Researcher: What chemical problem does this site pose? The target is an acyl-CoA thioesterase from Pseudonocardiaceae, and the binder a nanobody, numbered sequentially along its chain.

Target: MSHTLTHRVPFADTDASGRIHWSSVFRWVELAEHELLRAAGVVDVGPFPRRAAEVSYLRGLAAGDEVEIRLDVVRTGRTSVTYGWQVTRDGEVCVEGGHTVVHVDGDGRPAPWPVPAAVSPGR

Starting binder: QVQLQESGGGLVQAGGSLRLSCAASGSTSSILIMGWYRQAPGKEREFVATITDDGRIKYADSVKGRFTISRDNAKNTVYLQMNSLKPEDTAVYYCAVRPRPTEDNFRLERYWGQGTQVTVSS

Predicted complex (target, then binder):
Amino acid sequence: MSHTLTHRVPFADTDASGRIHWSSVFRWVELAEHELLRAAGVVDVGPFPRRAAEVSYLRGLAAGDEVEIRLDVVRTGRTSVTYGWQVTRDGEVCVEGGHTVVHVDGDGRPAPWPVPAAVSPGR
Amino acid sequence: QVQLQESGGGLVQAGGSLRLSCAASGSTSSILIMGWYRQAPGKEREFVATITDDGRIKYADSVKGRFTISRDNAKNTVYLQMNSLKPEDTAVYYCAVRPRPTEDNFRLERYWGQGTQVTVSS
Repeated sequence: MSHTLTHRVPFADTDASGRIHWSSVFRWVELAEHELLRAAGVVDVGPFPRRAAEVSYLRGLAAGDEVEIRLDVVRTGRTSVTYGWQVTRDGEVCVEGGHTVVHVDGDGRPAPWPVPAAVSPGR
Repeated sequence: QVQLQESGGGLVQAGGSLRLSCAASGSTSSILIMGWYRQAPGKEREFVATITDDGRIKYADSVKGRFTISRDNAKNTVYLQMNSLKPEDTAVYYCAVRPRPTEDNFRLERYWGQGTQVTVSS
């Protein structure tokens, strides 16, 4: 299961150096993740706290750069999903990483991941 | 580890065509991105074209409309059809691939071929 988001780097996501703030990629990756979830029928994106993340910064990005964010589901657990992702510009990977998300119920306790395996073949 | 074998380079007259091929073998990991890069004498290696496993394609501006990238996922092979070749296309052409991320590895290694010479005479 995967999703690709096309994104133009906004000026607001840069710092004094003219390059992106190191944390900006998480917001872009979260947008791609929310699109994947909505396409799978998950409308409420609130009950998905983050558990872990890893990022490598390979090439600089600046305001106005056109990028693609490719997000893949690399593991589905009972209450969690791990995503792998890359941000590319002009065919070059500029930032890459992954993160793990836990699904929670109304009391904040881990709950079964809401996308059933029966609608996603090969799980 | 992934091993790459390029073929199809050679000498061609300006305005001519060549087709490059690159077959990937070795590791059982699926390949996310396959691409072509080139290095002319005295210059840095530059991006030419990439194609993802789901068919998203990017070209360098200098080759748009003349070069076409394609891939055969069943054979793990990427192709570069080069038409309307110009002397400035003369370079060593390198195939490169990146595997898909896994839960245990988000740092994708890019594997490189050894290169094939393309020479375009006037």

Modeller: The binder must cover exposed strands where acidic and basic side chains mingle with valines and glycines, matching both charge and shape. All structures and binding outcomes here are computed, not measured.

Researcher: The first candidate makes replacements P99A and D104N in CDR3, where neither residue steadily touches the target. Does it bind more or less avidly?

Modeller: More avidly, by prediction, so it becomes the running best. N104 grazes target R75, and the pose shifts, bringing binder L32 and I33 against target D72 and R70. Neither replacement can be credited alone.

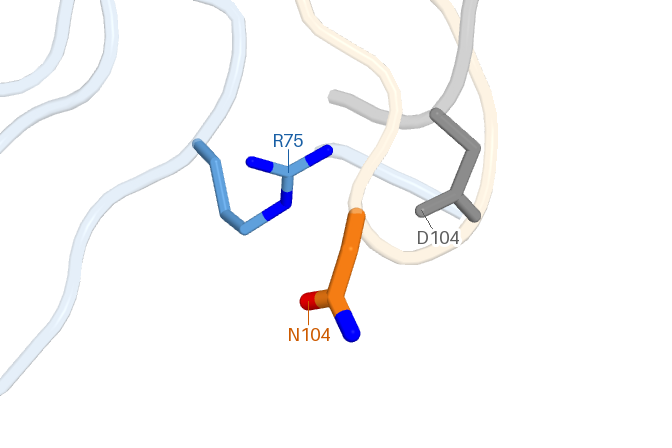
D104N near target R75, with the old side chain gray, the new orange and target residues blue. Only one of the repeated predictions is pictured each time, with dashes for its possible hydrogen bonds; the discussion ignores those that don't recur across predictions.

Researcher: Next come D53W and L108F. D53 in CDR2 pairs with target R70, and L108 in CDR3 rests on target Q86. Is the binder less sticky?

Modeller: Yes, far less in the prediction, with no reliable pose. Lost charge or added bulk could be responsible.

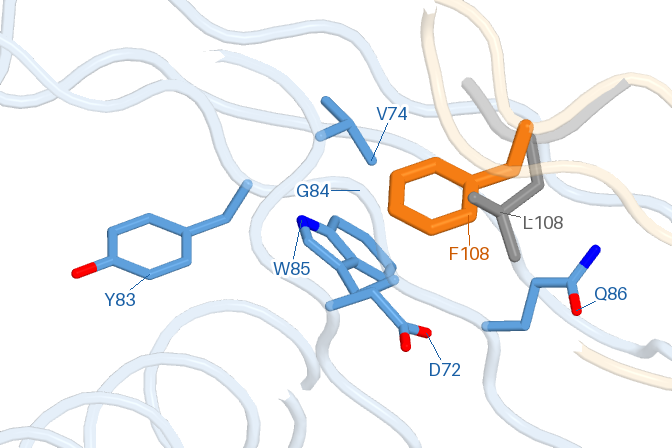
L108F overlaid on the earlier pose, near target V74, Q86 and their neighbours.

Researcher: D54 brushes target R70. R107 pairs with target E54, hydrogen-bonds to its S56 and lies on its G97. What do D54E and R107L do to affinity?

Modeller: They lower predicted affinity sharply, leaving the placement uncertain. Leucine cannot make arginine's polar bonds, though D54E may contribute.

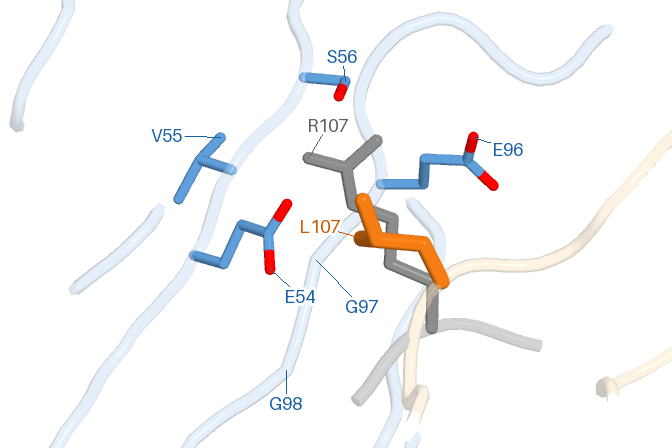
R107L near target E54, S56 and G97.

Researcher: L32 in CDR1 rests on target D72, and F106 covers the target's A52 to E54, G98 and H99. How avid is L32E with F106M?

Modeller: Far less avid, as modelled, with no dependable pose. Acid beside acid, or the missing ring, might explain it.

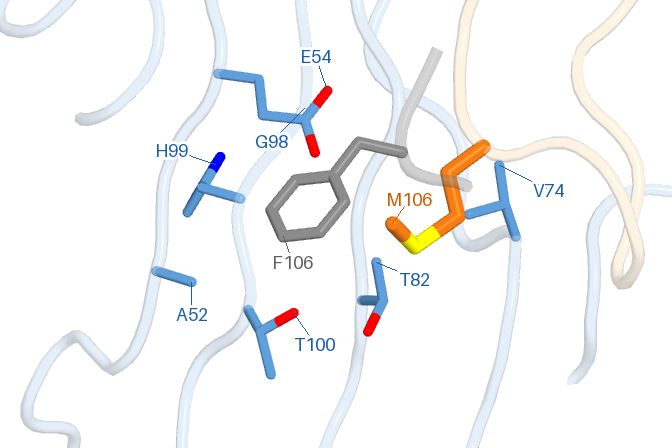
F106M near target E54, G98 and H99.

Researcher: T28D and S29T alter CDR1 residues without steady contacts. Does stickiness drop?

Modeller: No, predicted stickiness rises, making this the running best. Neither new residue touches steadily, but the pose shifts: binder D54 and K58 form salt bridges with target R70 and E68. The effect is presumably indirect.

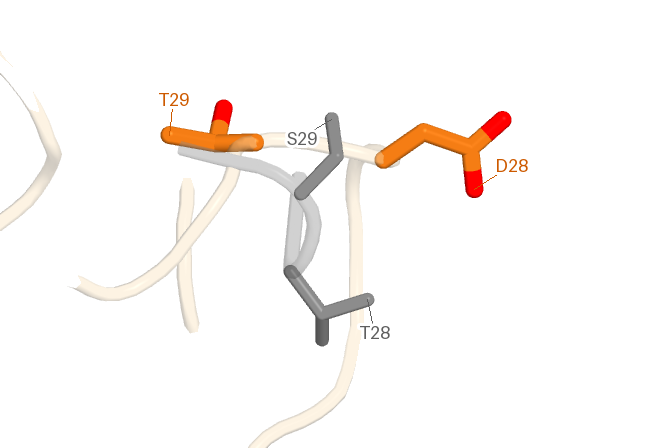
T28D and S29T, with the old binder overlaid on the new pose and no target residue close enough to draw.

Researcher: L108 rests on target Q86, and its backbone hydrogen-bonds to target E96. What does L108G do to affinity?

Modeller: It greatly lowers predicted affinity. The backbone bond survives but the Q86 contact goes, suggesting that the side chain matters, for packing or for restraining the loop.

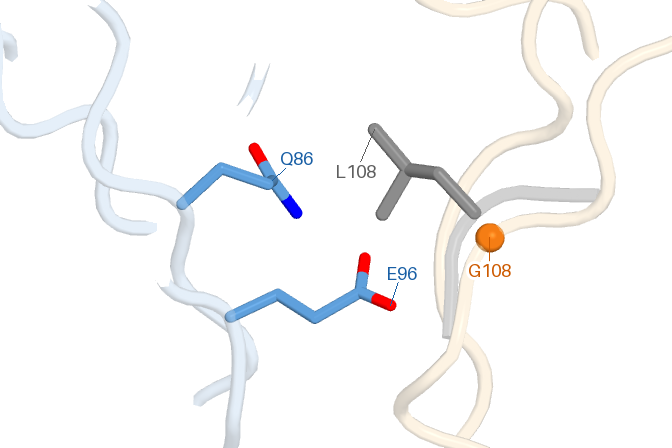
L108G near target Q86 and E96.

Researcher: L32 now only skims target R70, D72 and Q86. Is L32T more or less avid?

Modeller: Much less, by prediction, and no convincing pose emerges. Such light contacts hardly explain that; leucine may help shape the binding loops.

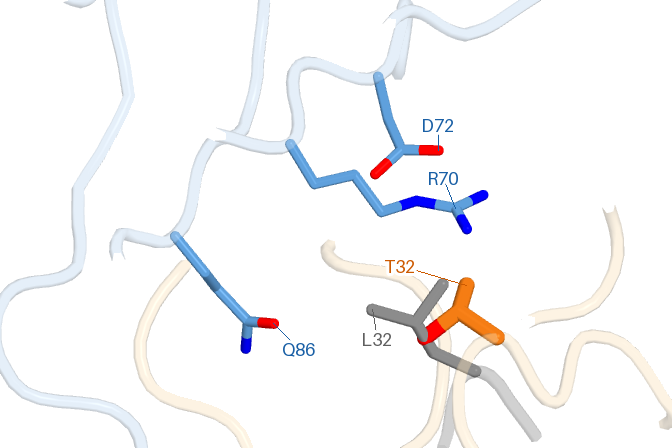
L32T near target R70, D72 and Q86.

Researcher: R107 now lies against target E96, while R110 pairs with target E92, close to the target's R59. Do R107G and R110V reduce stickiness?

Modeller: Yes, predicted stickiness plunges, and the pose is unresolved. Removing two positive charges beside target acids is a plausible cause.

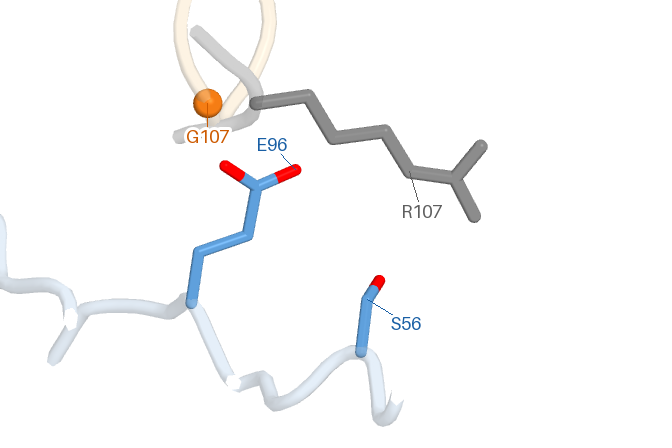
R107G overlaid on the earlier pose, near target S56 and E96.

Researcher: D54 pairs with target R70, and N104 has no steady partner. What do D54E and N104R do to affinity?

Modeller: Computed affinity falls steeply. In a shifted pose, E54 of the binder trades R70 for a hydrogen bond to target S2, and R104 grazes target R75. Either the longer acid or charge repulsion could be to blame.

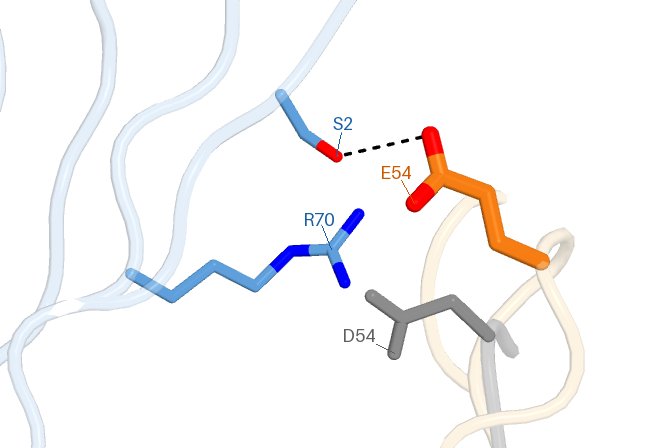
D54E near target S2 and R70.

Researcher: F106 lies across target E54, T82, G84, G97 and G98. How avid is F106K?

Modeller: Far less avid in the model, without a trustworthy pose. Glycines leave the strands exposed, which probably suits a flat ring better than a flexible, charged chain.

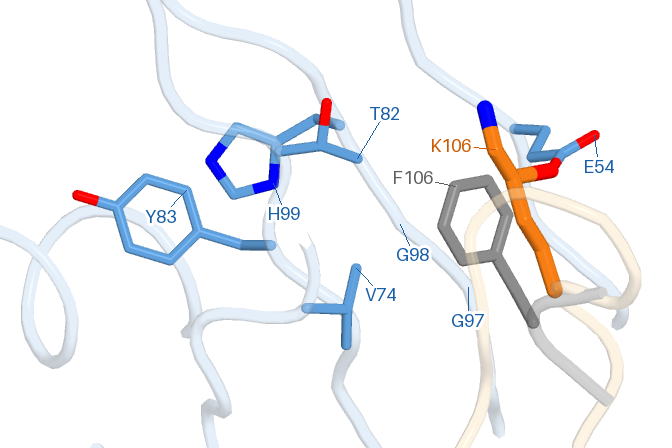
F106K near target E54, T82, G97 and G98.

Researcher: K58 in CDR2 packs and pairs with target E68, and F106 covers that same patch. Are K58R and F106Q together less sticky?

Modeller: Yes, far less by prediction, with no settled placement. Losing the ring may suffice, so arginine's effect is unknown.

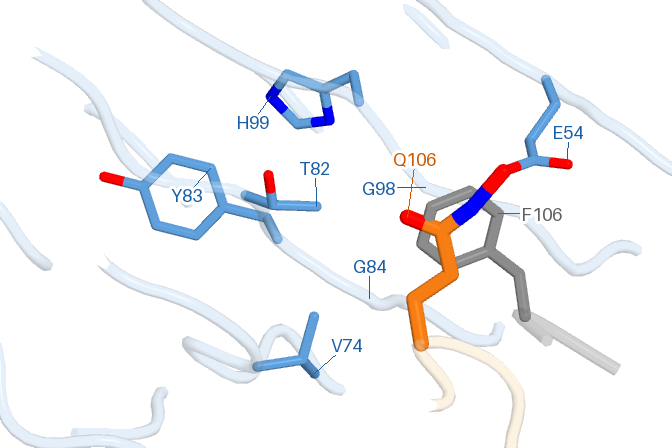
F106Q near target E54, T82, G84 and G98.

Researcher: F106Y keeps a ring at that patch and adds a hydroxyl. What happens to affinity?

Modeller: Predicted affinity drops heavily, again without a reliable pose. The hydroxyl may be awkward to fit or costly to bury.

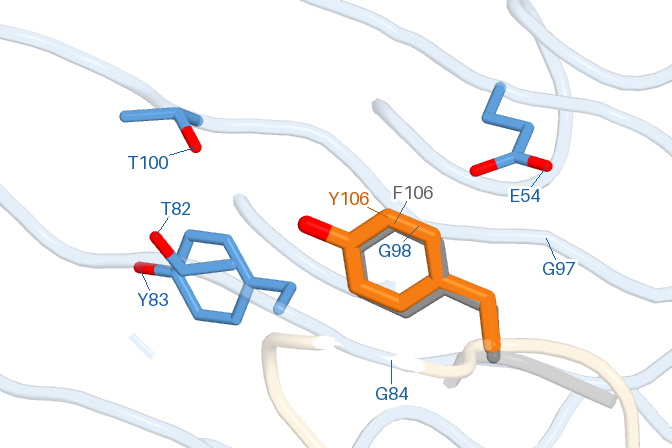
F106Y near target E54, T82, G84 and G98.

Researcher: T52 in CDR2 brushes target R70, and E103 in CDR3 pairs with target R75. Are T52L and E103W more or less avid?

Modeller: Much less, as computed. L52 skims target T4 and R70, and W103 lies on target V74 and R75. That packing apparently cannot offset the lost salt bridges, E103's and also K58's.

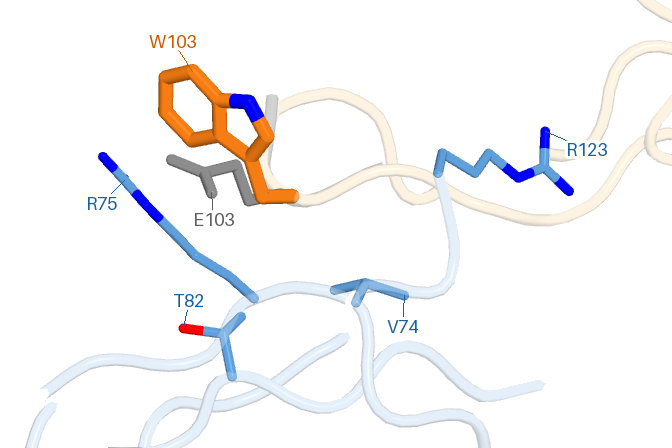
E103W near target V74 and R75.

Researcher: K58S shortens the lysine that pairs with target E68. Does the binder become less sticky?

Modeller: No, it is predicted to be stickier and becomes the running best. S58 hydrogen-bonds to the backbone of target G91. A short polar group may fit this loop better than a mobile lysine.

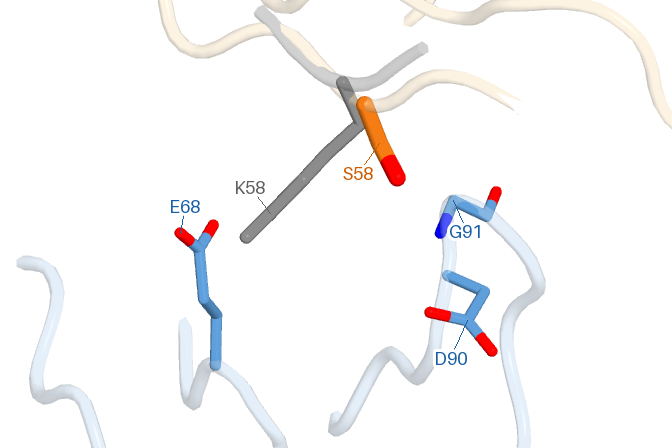
K58S near target E68, D90 and G91.

Researcher: T102 grazes target V74, and F106 covers target E54, T82, G97 and G98. What do T102I and F106Y do to affinity?

Modeller: They lower predicted affinity greatly. Y106 keeps the packing and hydrogen-bonds to target E54, but I102 has no steady contact, and binder P101 leaves target V74 and G84. The new bond seemingly cannot compensate.

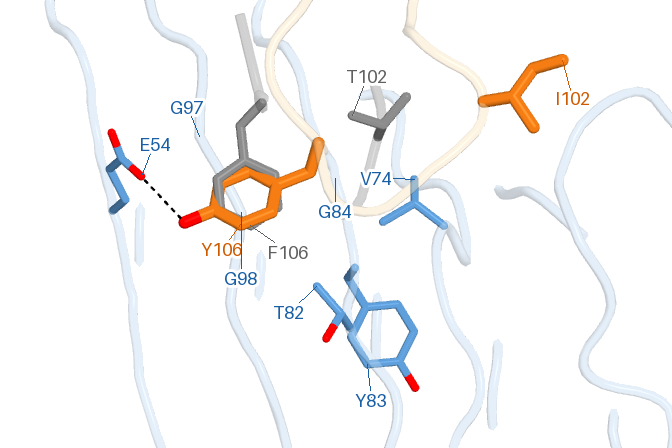
F106Y and T102I near target E54, V74, T82 and G84.

Researcher: How avid is T102S with L108R, changing the residues against target V74 and Q86 respectively?

Modeller: Far less avid, by prediction. S102 still grazes V74, but R108 only brushes target E96, losing the Q86 packing and backbone bond. S58's bond also goes. I suspect the arginine, though it isn't isolated.

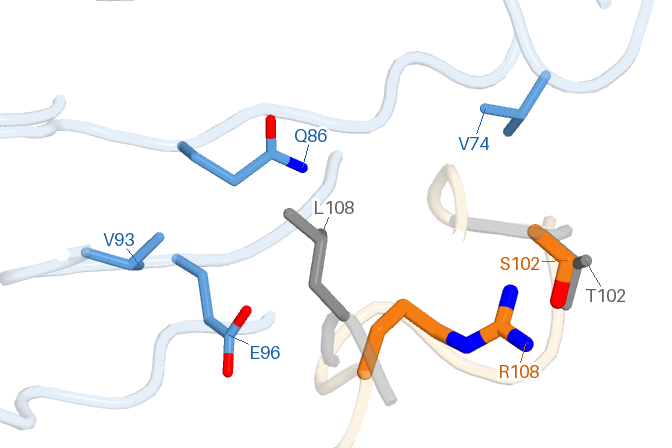
L108R and T102S near target V74, Q86 and E96.

Researcher: S30 in CDR1 has no steady contact. Does S30M reduce stickiness?

Modeller: Yes, drastically in the prediction. M30 has no steady contact either, yet binder P101 and E103 lose packing, while R107 gains a salt bridge to target E54. The contacts don't reveal why CDR3 responds.

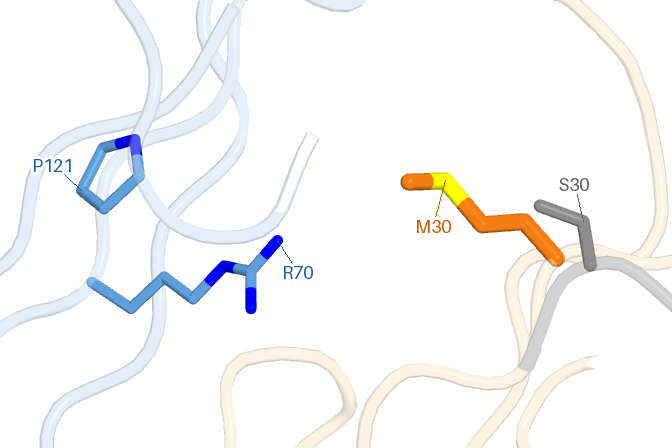
S30M near target R70 and P121.

Researcher: In CDR3, R98 rests on target V93 and R107 on target E96. What do R98V and R107H do to affinity?

Modeller: They cut predicted affinity severely, leaving no credible pose. The shorter side chains may not reach their partners.

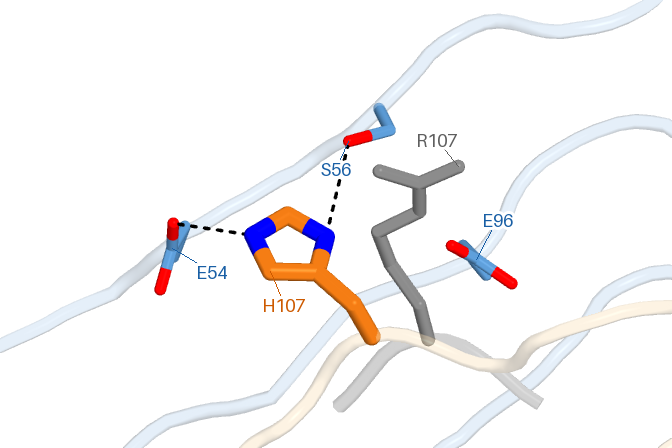
R107H near target E54, S56 and E96.

Researcher: Which design is best overall?

Modeller: The one carrying T28D, S29T, K58S, P99A and D104N. It is predicted to bind far better than the start, with moderate confidence in its interface.

Final binder: QVQLQESGGGLVQAGGSLRLSCAASGSDTSILIMGWYRQAPGKEREFVATITDDGRISYADSVKGRFTISRDNAKNTVYLQMNSLKPEDTAVYYCAVRARPTENNFRLERYWGQGTQVTVSS

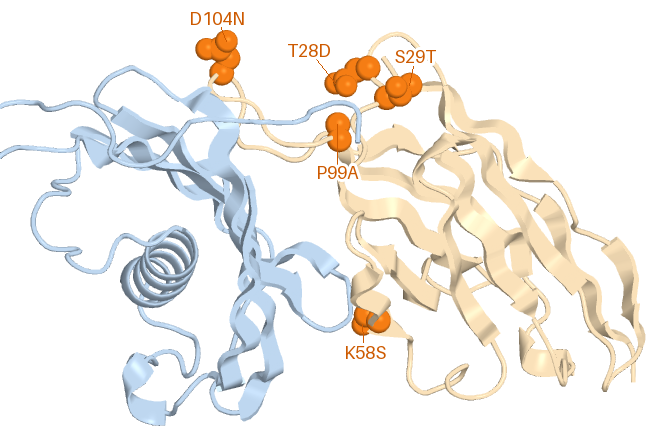
The final complex, with the target pale blue, the binder pale orange and side chains changed from the start as orange spheres.

Researcher: What does this target want from a binder?

Modeller: The predictions favor phenylalanine at 106 on the glycine-rich strands, leucine at 108 against target Q86, and a small polar residue at 58 beside target G91. They also favor keeping L32 and S30, despite sparse contacts.

Around these, binder D53 and D54 pair with target R70, and binder R56, R100 and R110 with target E68, D72 and E92. Binder Y37 and F47 meet the target's D90 to E92 stretch. These roles are less certain, since those residues change only in pairs or not at all.

The predictions argue against lysine or even tyrosine at 106, glycine at 108, and combinations that strip the CDR3 arginines or exchange interface acids for bulky rings.